Mutating a minibinder against a gammaproteobacterial amino acid ABC transporter substrate-binding protein

Target sequence: MKGRWRRGLLLSLAISLGAHAGEVQLVTGDDYAPLTGKSLAGAGVMSEVVQAAFARSGMSSSLAWQPWNRGYLMTRRGEYDATFPYIRAERRERDFLYSAPLYVSEQHLFSRAGDALELEDLARNGQLRLCHPLGWQLPRGVQAQVEQGLLIRHSPPGLAECAQLLLLGRDDLFVADLLLGHHALLSTGATGWRFHVSRSVLSRQTMHLIVPRSRAGAKALIERFDQGLAALRASGDYQRLIERMLANDALAEVQPFDEAR

Starting binder sequence: MSYSFEIAELASKVYLVRAFDADGEYLATYKVIQLNGPPEQPDFYFEKVELGKSLPDDDSEAFAQIQDALWDQALEELALQD

All structures here were modeled, and every effect on binding was predicted rather than measured.

1. The first mutant, E40S/L75R, changed a loop glutamate that hydrogen-bonded to and lay against target Y32, and a helix leucine that rested on target Y72 and R76. It underperformed the starting design, its parent, in silico. No reliable binding mode emerged. Serine may have been too short to reach Y32, or arginine repelled by R76.

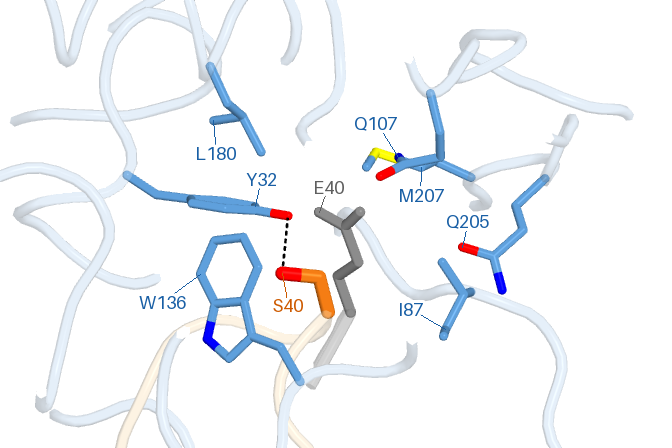
E40S near target Y32, Q107 and W136, with the old side chain gray, the new one orange and target residues blue. Dashes in these pictures mark polar contacts in a single prediction; the text goes by what most predictions agree on, which may be fewer bonds.

2. L35D/L75M replaced the same helix leucine along with loop residue L35, whose backbone hydrogen-bonded to target N69. This pair also underperformed in silico. The model could not place the binder with confidence, leaving the cause unresolved.

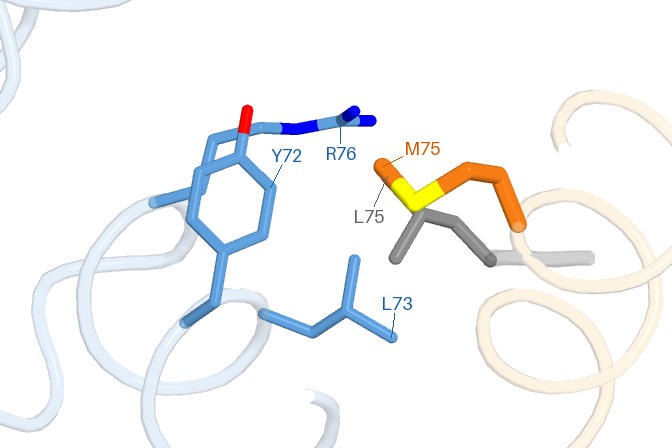
L75M beside target Y72, L73 and R76.

3. P39L altered a loop proline nestled against target W68, P85 and Y86. The parent outperformed it in silico. The mutant had no dependable pose, suggesting that proline's compact ring suited this aromatic patch or held the loop in shape.

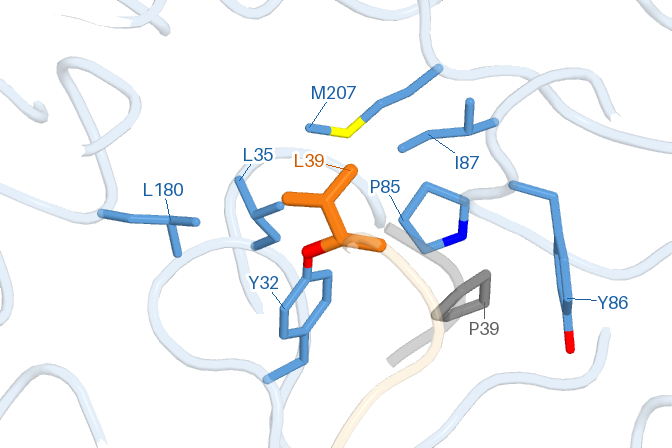
P39L among target Y32, P85, Y86 and I87.

4. L35T/D68E/L78D revisited L35 and changed two helix residues: D68, salt-bridged to target R94, and L78, which touched target N69, R70 and L73 and bonded to R70 through its backbone. In silico, the mutant underperformed, so the starting design remained the parent. Its placement was uncertain. A charge beside nonpolar target L73 may have been costly, although no mutation was tested alone.

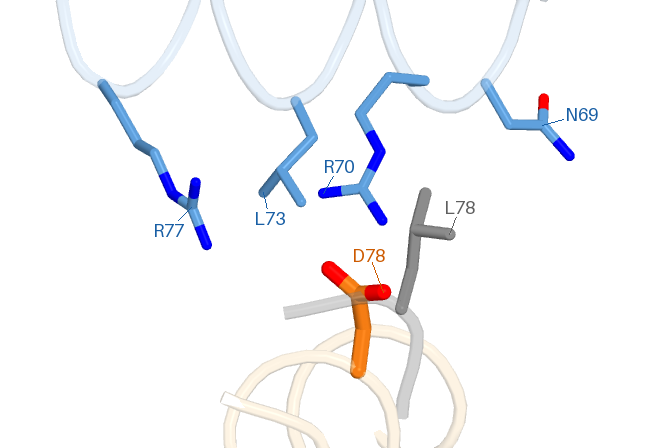
L78D, laid onto the parent's pose, near target N69, R70, L73 and R77.

5. P42D replaced a loop proline that leaned on target Q137. It outperformed the parent in silico by a wide margin and became the new parent. D42 hydrogen-bonded to Q137 and settled against target G135, forming a backbone-to-backbone hydrogen bond, while binder Q41 gained a bond to the backbone of target L134. Proline lacks an amide hydrogen, so replacing it probably helped the two loops pair, with the aspartate side chain perhaps adding support.

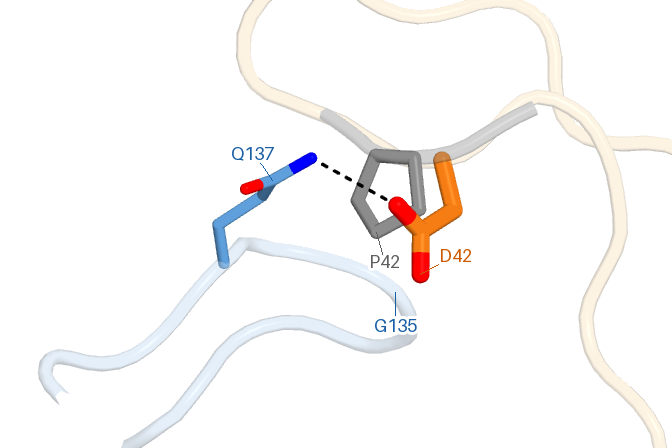
P42D beside target G135 and Q137.

6. D43L/Q81F/D82G changed three polar loop residues. D43 formed salt bridges with target R91 and R92, Q81 hydrogen-bonded to target R70, and D82 paired with target R77 while lying near target E79. The mutant underperformed heavily in silico and was dropped. L43 rested on target N69 and Y72, but F81 and G82 made no lasting contact. Giving up several arginine partners at once may have outweighed the new packing.

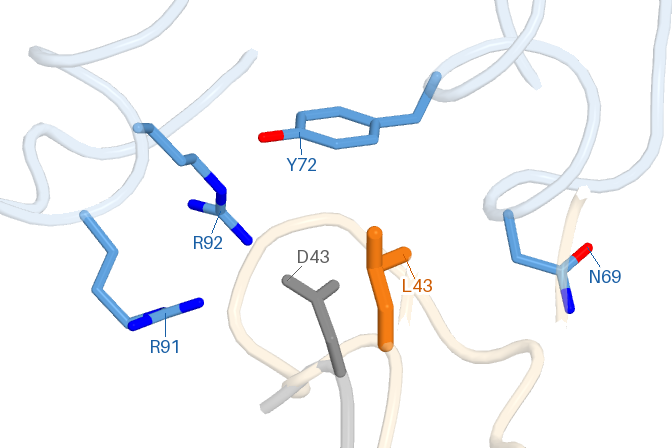
D43L among target N69, Y72, R91 and R92.

7. Q34Y/D42S altered a strand glutamine that grazed target N69 and the aspartate that engaged target G135 and Q137. The parent far outperformed this mutant in silico. No trustworthy complex was obtained. Serine retains an amide hydrogen, so the aspartate side chain may have mattered, or tyrosine may have crowded N69.

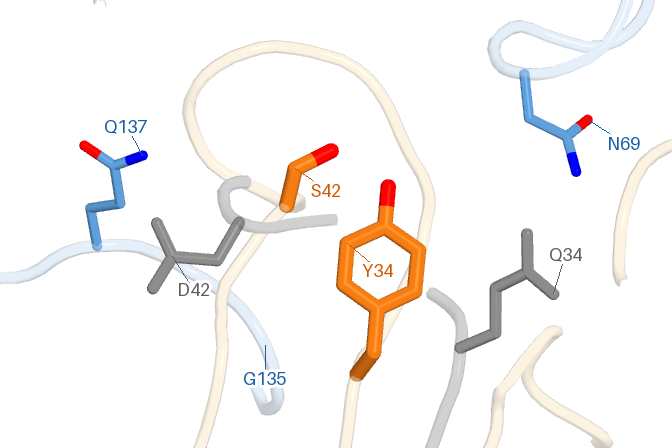
Q34Y/D42S with target N69, G135 and Q137.

8. N36D changed a loop asparagine that sat against target N69 and hydrogen-bonded to it and to the backbones of target W68 and N69. The mutant outperformed the parent in silico and was carried forward. D36 made the same contacts, so these did not explain the gain. A carboxylate may simply have been a better acceptor for the backbone amides.

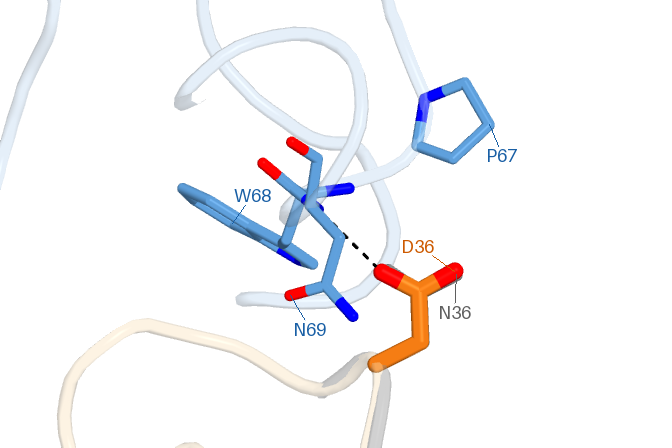
N36D beside target P67, W68 and N69.

9. L80F/Q81K changed the binder's tail, where L80 had no persistent partner and Q81 hydrogen-bonded to target R70. Outperforming the parent in silico, this mutant took its place. F80 lay against target R70, L73 and M74 and bonded to R70 through its backbone, whereas K81 only brushed R70. The ring's coverage of this helix surface was a plausible source of the gain, but the mutations were not separated and contacts also shifted elsewhere.

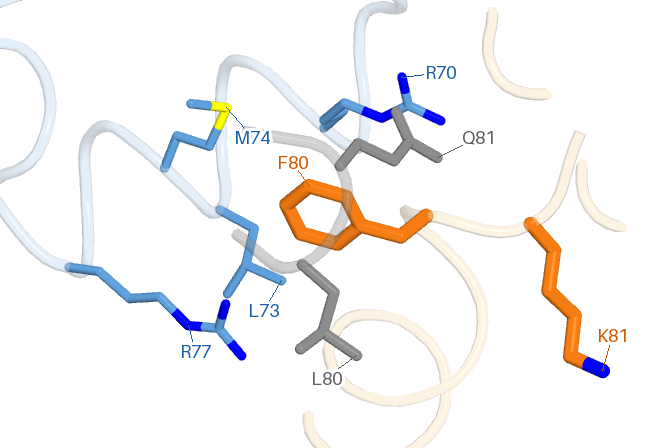
L80F/Q81K near target R70, L73, M74 and R77, with the old binder laid onto the new pose.

10. P39M/A79D replaced two compact residues. P39 touched target Y32, W68, P85 and Y86, helix residue A79 touched target N69 and L73, and their backbones bonded to target R92 and R70, respectively. The mutant greatly underperformed in silico and was discarded. The binder shifted, M39 met target Y32, I87 and M207, and D79 found no stable partner. As with P39L, losing the proline's fit probably hurt, though a charge facing L73 could also have contributed.

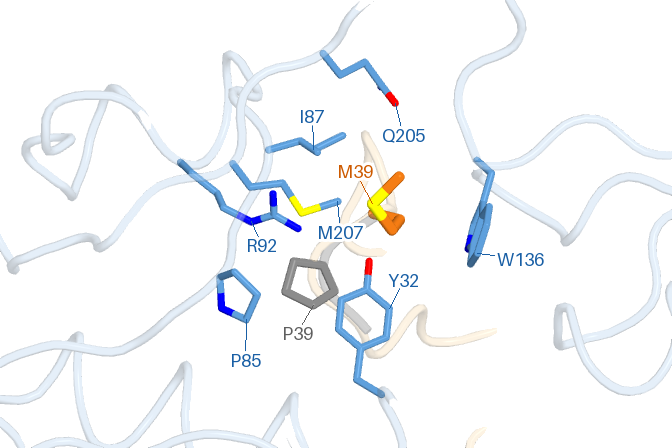
P39M among target Y32, P85, I87 and M207.

11. In Y26F/Q34N/D43M, the old Y26 had no regular target contact, Q34 hydrogen-bonded to target N69, and D43 bonded to N69 and paired with target R92. The combination outperformed in silico and became the parent. F26 stayed out of the interface, N34 kept the N69 bond, and M43 lay on target N69 and Y72. That packing may have helped, but leucine had touched the same residues in mutant 6. The difference could therefore have come from methionine's flexibility or from the accompanying mutations.

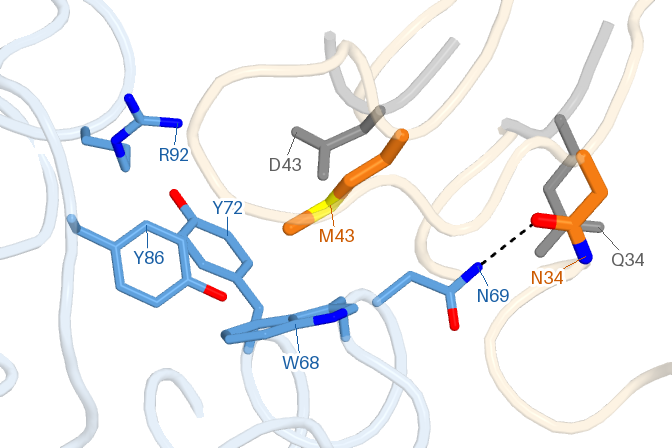
Q34N/D43M near target W68, N69, Y72 and R92.

12. D36W exchanged the aspartate that touched target P67 and N69 and hydrogen-bonded to the backbones of target W68 and N69. In silico it underperformed by a large margin, and D36 was retained. W36 kept only the P67 contact, and binder E40 lost its bonds to target S105 and Q107. Unlike asparagine or aspartate, the bulky indole could not serve as an acceptor for the backbone amides, and it probably displaced the loop.

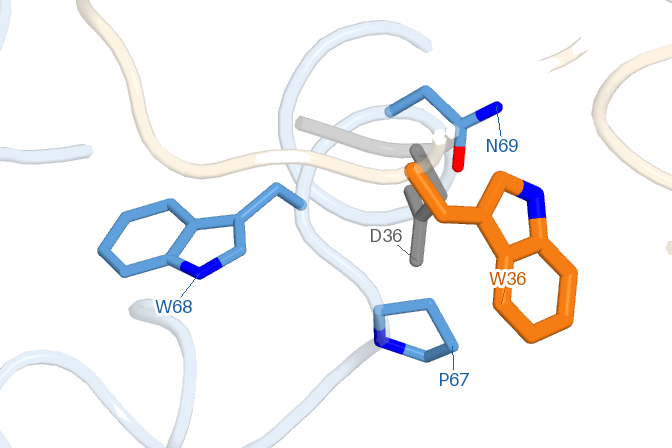
D36W beside target P67, W68 and N69.

13. E76Y changed a helix glutamate that rested on target L73 and formed salt bridges with target R76 and R77. The parent strongly outperformed it in silico and was kept. Y76 lay against L73 and R76 and hydrogen-bonded to target R91 and D95, but both salt bridges vanished, as did one between binder D72 and target R76. The new bonds apparently could not replace charge pairing on this basic helix.

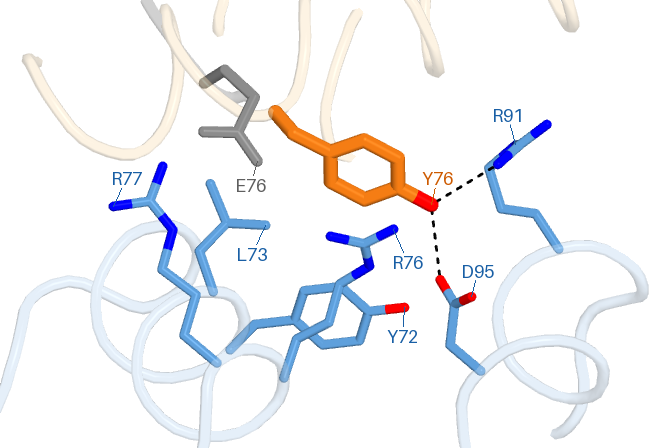
E76Y among target L73, R76, R77, R91 and D95.

14. E40W/D42H/A79Y altered both the loop and the helix. E40 hydrogen-bonded to target Y32, S105, Q107 and Q205, paired backbones with target Q137, and touched target W136 and M207, close to the like charge of target D177. D42 engaged target G135, and A79 met target N69, R70 and L73. The mutant underperformed severely in silico and was not kept. W40 retained the Y32 bond and added packing on target I87 and L180, H42 preserved the G135 backbone bond, and Y79 kept alanine's partners. Loss of the E40 polar network was a likely cause, although the other mutations could have shared the blame.

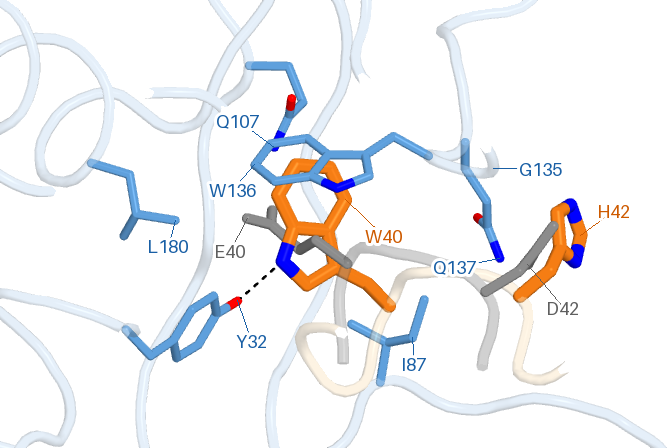
E40W/D42H with target Y32, Q107, G135, W136 and Q137.

The best design overall was mutant 11, which carried Y26F/Q34N/N36D/P42D/D43M/L80F/Q81K. It far outperformed the starting design in silico, and its interface was modeled with confidence.

Final binder sequence: MSYSFEIAELASKVYLVRAFDADGEFLATYKVINLDGPPEQDMFYFEKVELGKSLPDDDSEAFAQIQDALWDQALEELAFKD

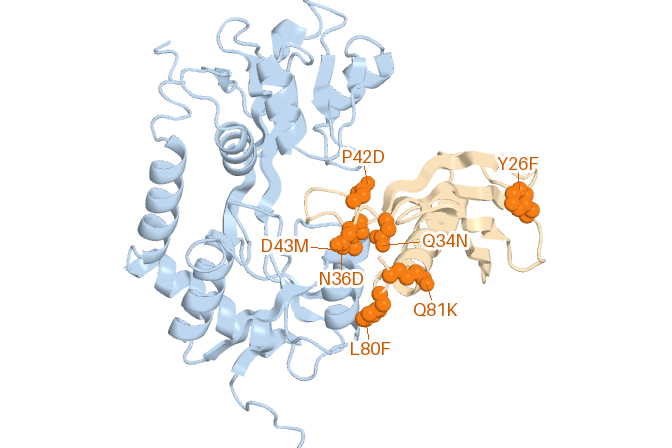
The final complex, with the target pale blue, the binder pale orange and side chains that differ from the start as orange spheres.

For this target, the predictions favored a closely fitted binder loop rich in hydrogen bonds. Single mutations gave the clearest support: a small acceptor, preferably aspartate, at position 36 for the backbone of target W68 and N69, proline at 39 for the aromatic patch, and aspartate rather than proline at 42 beside target G135. Glutamate at 40 also appeared important for its polar network.

On the binder's helix, the predictions favored acidic side chains facing target arginines, most clearly E76, with D68 and D72 making similar pairs. Nonpolar W71, L75 and A79, joined by loop residues M43 and F80, covered the target helix from N69 to M74, although none was tested in isolation. The changes to avoid, by these predictions, were bulky replacements at loop positions 36, 39 and 40, trading the E76 salt bridges for aromatic packing, and possibly aspartate at 78 or 79 near target L73.